# Designing a minibinder against an HPt domain-containing protein from Candida/Metschnikowiaceae

Target sequence: MSQEQKEKLEKSGLVEWSVFSELVAMDEDEEEFSKGLCQTFVNQFKETAQEIDDNLKSKNLEKLSSLGHYLKGSAAALGLKSISTQCERIQNYGHRVNFDNFKPEKDVDEETDEFWITLIQDAVNKAKSGFEESKAALDEYFEDEL

Starting binder sequence: SEAWAFLLVFAPRLKKIIPPDSAIAKDLRKVYGGADPGDDIDDIAKALRDVLAKYARSGDAEEKRDGREAYREFFELLNEMSSEEFEEEAERLR

Folding the sequences together gives this model.
Amino acid sequence: MSQEQKEKLEKSGLVEWSVFSELVAMDEDEEEFSKGLCQTFVNQFKETAQEIDDNLKSKNLEKLSSLGHYLKGSAAALGLKSISTQCERIQNYGHRVNFDNFKPEKDVDEETDEFWITLIQDAVNKAKSGFEESKAALDEYFEDEL
Amino acid sequence: SEAWAFLLVFAPRLKKIIPPDSAIAKDLRKVYGGADPGDDIDDIAKALRDVLAKYARSGDAEEKRDGREAYREFFELLNEMSSEEFEEEAERLR
Repeated sequence: MSQEQKEKLEKSGLVEWSVFSELVAMDEDEEEFSKGLCQTFVNQFKETAQEIDDNLKSKNLEKLSSLGHYLKGSAAALGLKSISTQCERIQNYGHRVNFDNFKPEKDVDEETDEFWITLIQDAVNKAKSGFEESKAALDEYFEDEL
Repeated sequence: SEAWAFLLVFAPRLKKIIPPDSAIAKDLRKVYGGADPGDDIDDIAKALRDVLAKYARSGDAEEKRDGREAYREFFELLNEMSSEEFEEEAERLR
């Protein structure tokens, strides 16, 4: 990728550049290395997001926490913090920890699993939005659809 | 534990990529040898990533090649941890 393309992605604010630039440094003459990592994540996000939606329906908080934890790690490794931040919410809410004191729009009894499902749904919606925005920026950067 | 399962599944993949007498292998054995069953997967993954990234940016051509291949495999496995295939592989290797 050209220096201009790198600067555009950095200035977008969509990736944590201190992290993403390390991947770019591994490319040198093989630009496909960083692209391959991003492609792997894009594929995994789509599959895992479907699993998350299924487990929201079955209200399986433990599985939701695990899925959020794995996506958090993968997203963070690419510097995709708009996604990893929301996945951290999924992880904690799935363990019934309101670490950020988030208040749902609906008034839901905090002693129910529905409370935690409501919080997870918010995080999932935001993770999906972050994914679409991040993917669009990466598609432009790589000049290819991931 | 998740960390232990990851290390168990990753080890055979590393053996296909990394020469046993290499600096990379020595550093990876330190991560494996220092791991306890109760360790957090986040901490283990970070430790592995730091080693592999170091060699993926190496000025030595063989270290760079091996580090990049191992890093790619590490990241693919990290992305597979939610899968049924990962769970089956971890159980098979126990």

Every structure and outcome described here is a computed prediction, and none rests on a binding measurement.

## The loop after binder helix 4

What does S82R, in the binder loop after helix 4, do to the starting design?

Result: Predicted binding is essentially unchanged. Serine rests against target Y70. Arginine keeps that contact, forms salt bridges with target E47 and E51, and hydrogen-bonds to Q44 and T48. Its charge suits this acidic patch, yet the added contacts bring no clear gain. The starting design remains the reference, the best design so far, on which each step builds.

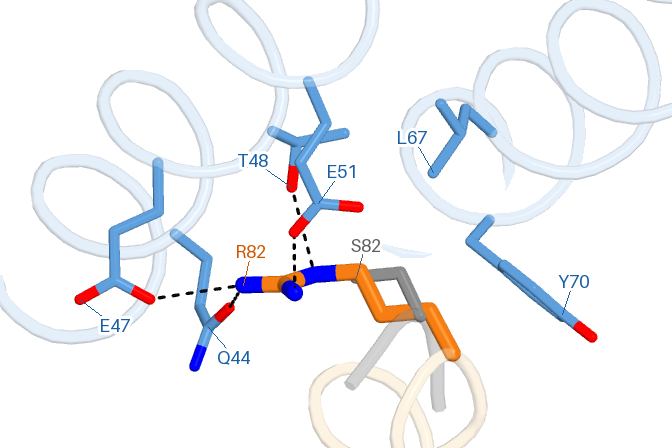
Binder S82R, with the old side chain gray, the new one orange, and target Q44, E47, T48, E51, L67 and Y70 blue. Throughout, dashed lines are the polar contacts of just the one model drawn; the description keeps to bonds found in a majority of the models.

What about S82V together with A53Y in helix 3?

Result: The pair is predicted to be harmless, with no real benefit. V82 lies against target Q44, L67 and Y70, and Y53 presses on target M26, which alanine only grazes. Meanwhile binder Y71 loses M26, so the new packing may simply replace old packing. Neither substitution is kept.

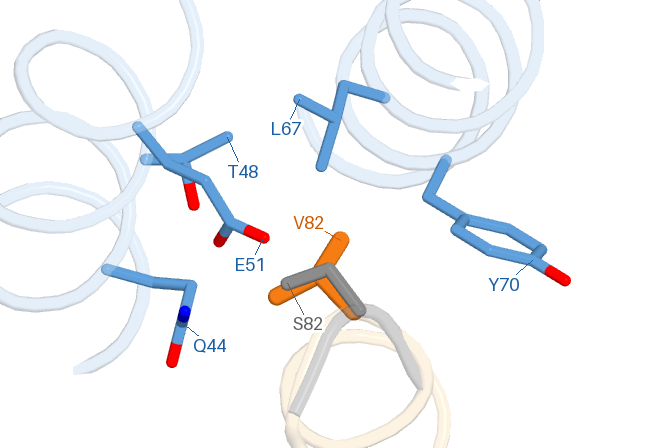
Binder S82V with target Q44, T48, E51, L67 and Y70.

## Along binder helix 4

How does the binder fare with K64R and N79V, toward opposite ends of helix 4?

Result: It comes out ahead in the prediction. K64 pairs with target E28, whereas R64 lies against D29 and forms a salt bridge there. V79 gives up asparagine's hydrogen bonds to target Q44 and S74 but still packs against T40 and Q44. Binder R68 also gains packing with target M26 and E30. Either substitution could be responsible, and both enter the reference.

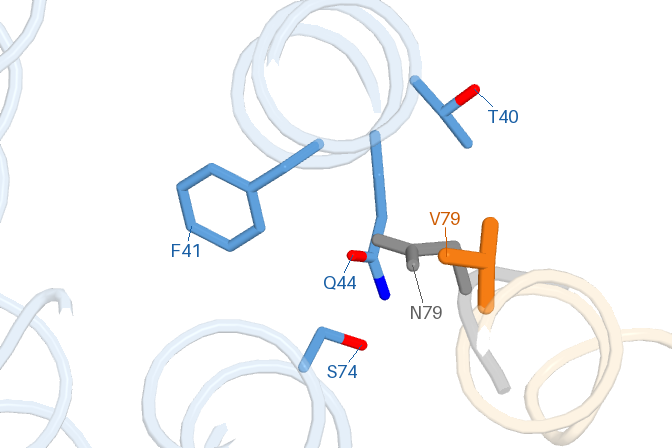
Binder N79V with target T40, F41, Q44 and S74.

What happens when position 79 shrinks, with V79A?

Result: Predicted binding is reduced. Alanine still touches target Q44 but no longer reaches T40, and binder R49 and Y71 lose their contacts with target A77. Valine's extra methyl groups probably fill space that helps seat the helix. V79 stays.

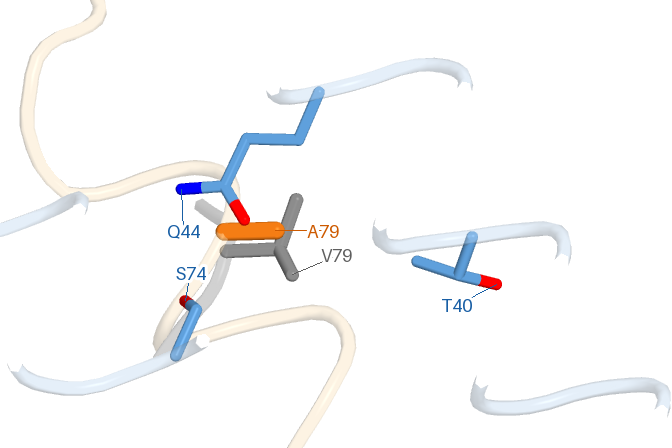
Binder V79A with target T40, Q44 and S74.

What is the effect of R64Q, which removes a positive charge?

Result: The substitution is predicted to be harmful. Glutamine offers target D29 a hydrogen bond in place of a salt bridge and packing. Nearby, binder R68 loses its packing against target E30 and F33, so the cost may come from this wider loosening as much as from the charge. The reference keeps R64.

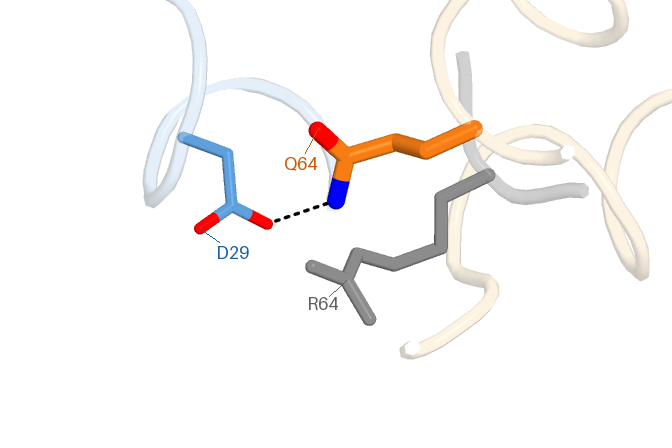
Binder R64Q with target D29.

How does the interface respond to L78D?

Result: Predicted binding is sharply reduced. Leucine only brushes target G73, S74 and A77, and aspartate makes similarly faint contact with Y70, G73 and S74. A charge would be costly in a sheltered spot without a partner, and leucine may also support the binder's own fold. L78 is retained.

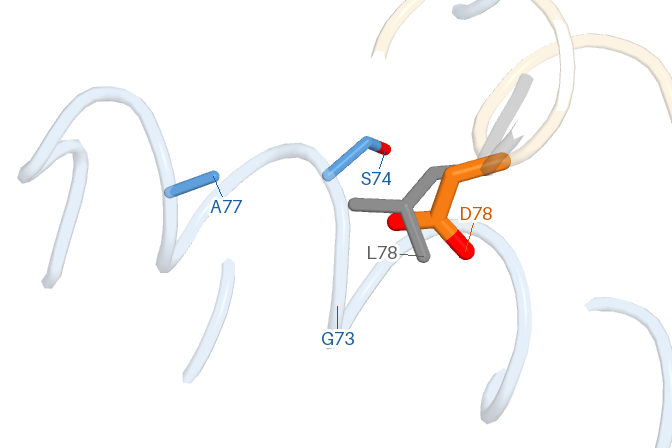
Binder L78D with target G73, S74 and A77.

What does one extra carbon do, in V79I?

Result: This step comes out far behind in the prediction. Isoleucine packs against target T40 and Q44 just as valine does, and the only loss is binder R49's packing with target A77. The contacts do not explain so large a drop. Since alanine also falls behind, the site seems to have a narrow size preference, and valine remains.

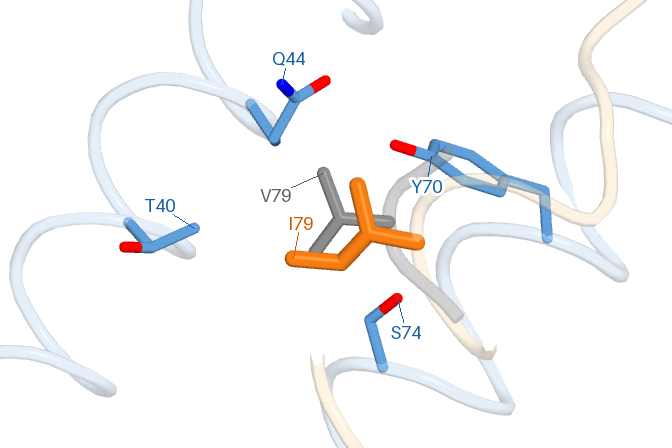
Binder V79I with target T40, Q44, Y70 and S74.

## The surface around target E51 and Y70

What does S82R do now that the reference carries R64 and V79?

Result: It is predicted to be advantageous. Arginine keeps serine's contact with target Y70 and adds a salt bridge to E51, a plausible source of the gain. The same substitution makes more contacts in the starting design to no effect, so its value appears to depend on the rest of the binder. R82 joins the reference.

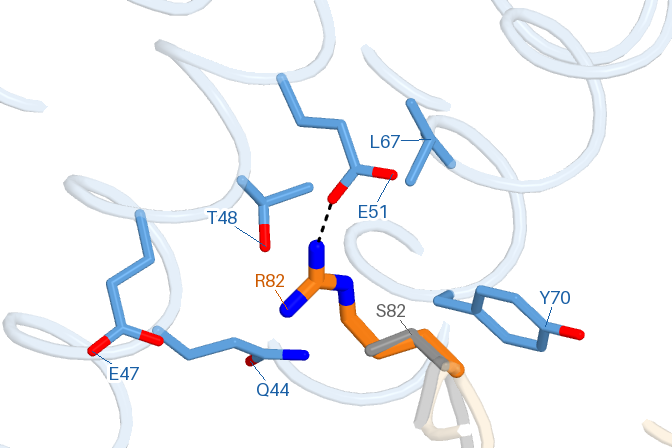
Binder S82R with target Q44, E47, T48, E51, L67 and Y70.

## The hydrophobic patch around target L23 and F33

How do Y71H and L78I, both in helix 4, perform together?

Result: The pair is predicted to be severely damaging. Y71 packs against target L23, M26, F33 and L37 and hydrogen-bonds to the backbone of A77. The smaller, more polar histidine gives all this up and lies against E22, while I78 settles against target A77. The binder shifts, and its R64 leaves target D29. Lost hydrophobic packing is a likely cause, though L78I may contribute. Both are dropped.

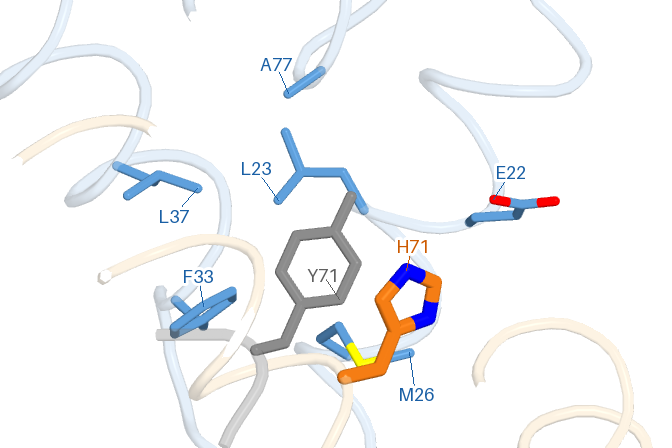
Binder Y71H with target E22, L23, M26, F33, L37 and A77.

## The start of binder helix 1

What follows from E2A, near the binder's N-terminus?

Result: The substitution is predicted to be tolerated, with no gain. Glutamate hydrogen-bonds to target Y70, while alanine makes no lasting contact. That bond, probably exposed to competing water, seems to be worth little. The reference keeps E2.

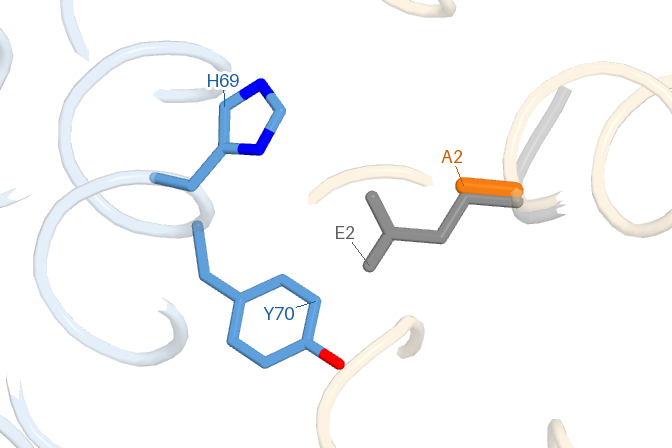
Binder E2A with target H69 and Y70.

## The binder face toward target E22

What do I41V and A53R do in helix 3?

Result: Predicted binding falls steeply. Position 41 only skims target H69 with either side chain. R53 packs against target E22, which alanine hardly reaches, but forms no salt bridge. Binder R68 loses packing with target E30, and binder F75 with target F41. The substitutions may disturb how helices 3 and 4 sit together, but their effects cannot be separated. Neither is carried forward.

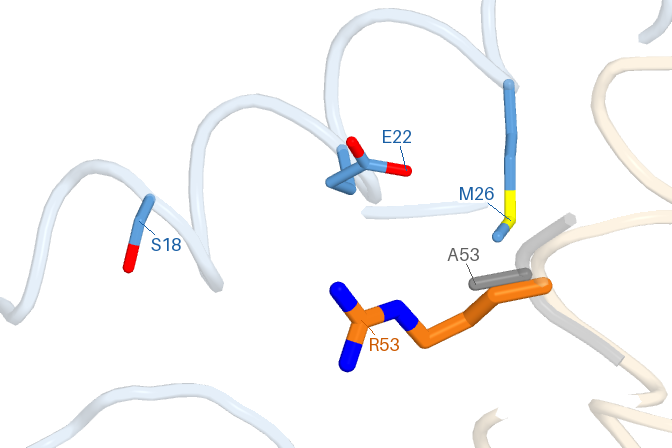
Binder A53R with target S18, E22 and M26.

What about R57S in helix 3 combined with E76R in helix 4?

Result: This combination is predicted to be very harmful. Serine cannot maintain R57's salt bridge to target E22, and R76 loses even glutamate's faint contact with target T40. Binder R68 also stops packing against target D29 and E30. Leaving E22 without its positive partner may matter, although E76R could share the blame. The reference stands.

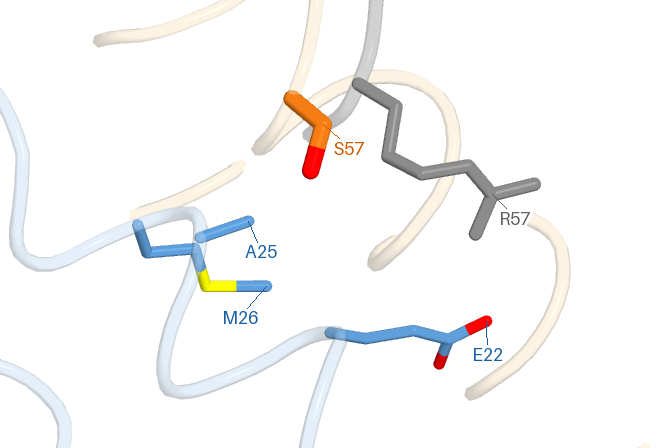
Binder R57S with target E22, A25 and M26.

## The target helix from H69 to A77

What happens with an aromatic ring at position 78, in L78Y?

Result: The design comes out far behind in the prediction. Tyrosine packs against target G73 and S74, which leucine scarcely meets, but binder R64 switches from target D29 to E28, and binder R68 loses packing with D29. The ring may nudge helix 4 out of place. Leucine stays, and its shape seems to matter more than its light contacts suggest.

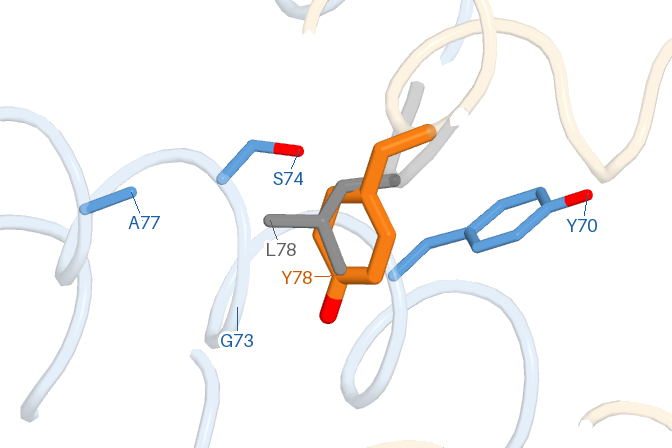
Binder L78Y with target Y70, G73, S74 and A77.

How does the binder fare with D42H in helix 3 and M81R in helix 4?

Result: Predicted binding stays about level. H42 trades a salt bridge with target K72 for packing against H69 and K72 and hydrogen bonds to the backbone of H69 and G73. R81 keeps methionine's contact with target Y70 and bonds to the H69 backbone. However, binder R82 now sits near the like-charged target K63, and binder F75 loses target F41. Gains and losses may cancel, and the pair is not adopted.

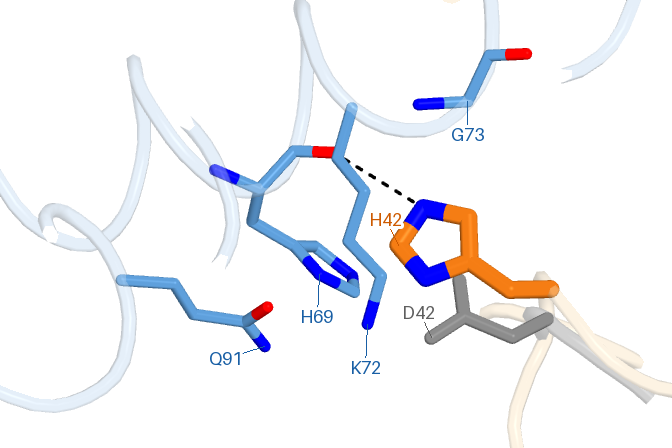
Binder D42H with target H69, K72, G73 and Q91.

What is the effect of R49W in helix 3 with F74Y in helix 4?

Result: The pair is predicted to be strongly damaging. R49 lightly touches target A76 and A77, whereas tryptophan packs against V19 and E22. Position 74 remains at the edge of target A77, and binder Y71 loses target F33. The bulky tryptophan may disturb the hydrophobic patch, or the new hydroxyl may fit poorly within the binder. Both are discarded.

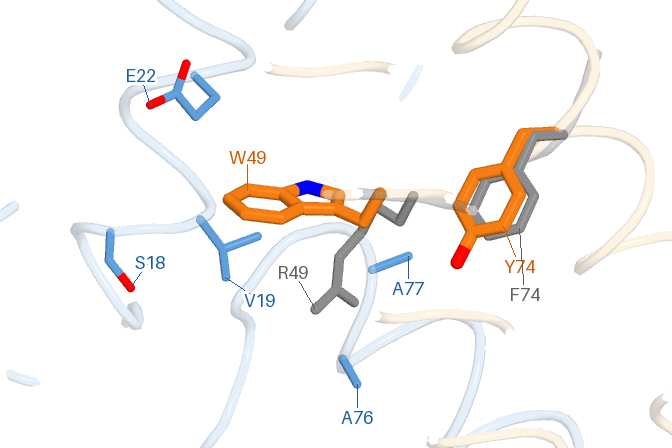
Binder R49W and F74Y with target S18, V19, E22, A76 and A77.

## The target stretch from E22 to L37

What do two smaller side chains in helix 4, R64S and F74L, do?

Result: Together they are predicted to be harmless, though no better. Serine replaces the salt bridge to target D29 with a hydrogen bond, and L74 loses phenylalanine's slight contact with target A77. Unlike with R64Q, binder R68 keeps its packing, and binder E69 is no longer close to the like-charged target E30. The salt bridge at 64 therefore looks dispensable in this setting. The reference is unchanged.

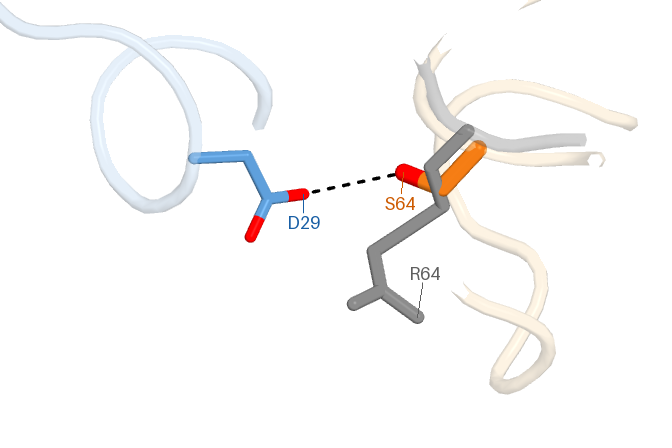
Binder R64S with target D29.

How do A53V in helix 3 and Y71F in helix 4 work out?

Result: Predicted binding is improved. Phenylalanine loses the hydrogen bond to the backbone of target A77 but keeps the packing against L23, M26, F33 and L37. V53 packs against target E22, which alanine only grazes. Binder R49 now hydrogen-bonds to the A77 backbone and takes over the E22 salt bridge from binder R57. This rearrangement may explain the gain, which cannot be assigned to either substitution alone. Both are kept.

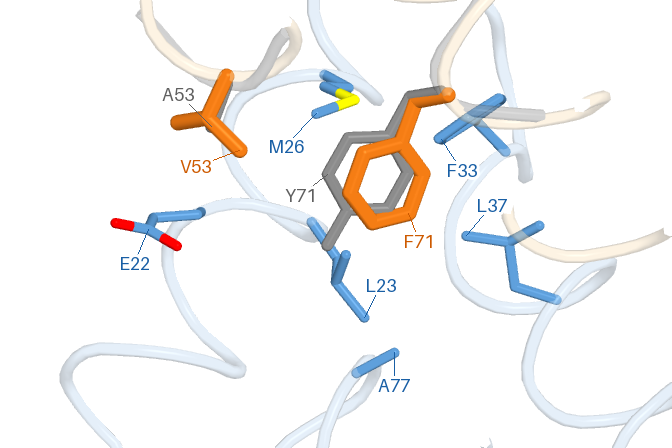
Binder Y71F and A53V with target E22, L23, M26, F33, L37 and A77.

## The whole interface

The best design overall carries A53V, K64R, Y71F, N79V and S82R. It comes out far ahead of the starting design in the prediction, and its interface is modelled with confidence.

Final binder sequence: SEAWAFLLVFAPRLKKIIPPDSAIAKDLRKVYGGADPGDDIDDIAKALRDVLVKYARSGDAEERRDGREAFREFFELLVEMRSEEFEEEAERLR

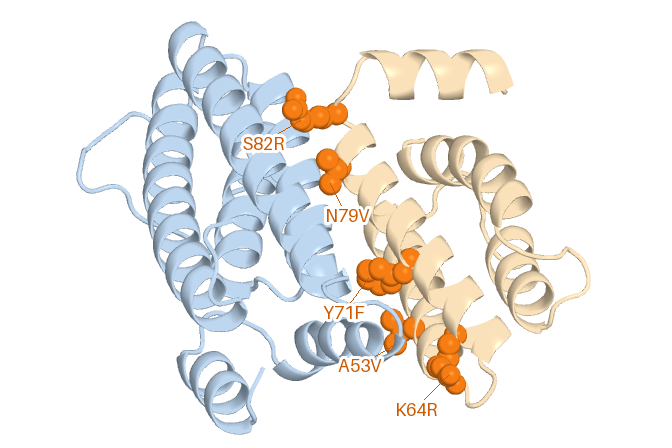
The final complex, with the target pale blue, the binder pale orange and the side chains that differ from the start as orange spheres.

What does this target want from a binder?

The predictions favor a hydrophobic center on helix 4. Binder F71 covers target L23, M26, F33 and L37, and its nonpolar ring appears to matter more than tyrosine's hydroxyl. Binder F75, never varied, lies against target L37, T40, F41, S74, A77 and L78. Beside it, the predictions prefer valine at binder position 79 and leucine at 78.

Around this center, they favor arginines facing the target's acidic residues: binder R49 at E22, R68 at D29 and E30, R72 at E30, and R82 at E47 and E51. Binder R64 also pairs with D29, though serine is tolerated there alongside F74L. Binder V53 and A56 add compact packing against target E22 and M26, while positions 2, 42 and 81 appear more forgiving.

The predictions argue against alanine or isoleucine at binder position 79, aspartate or tyrosine at 78, and glutamine at 64. Y71H, A53R, R57S and R49W also warrant caution, although each falls behind only as part of a pair. Extra contacts at one position are no guarantee of better predicted binding, especially when helix 4 loses packing elsewhere.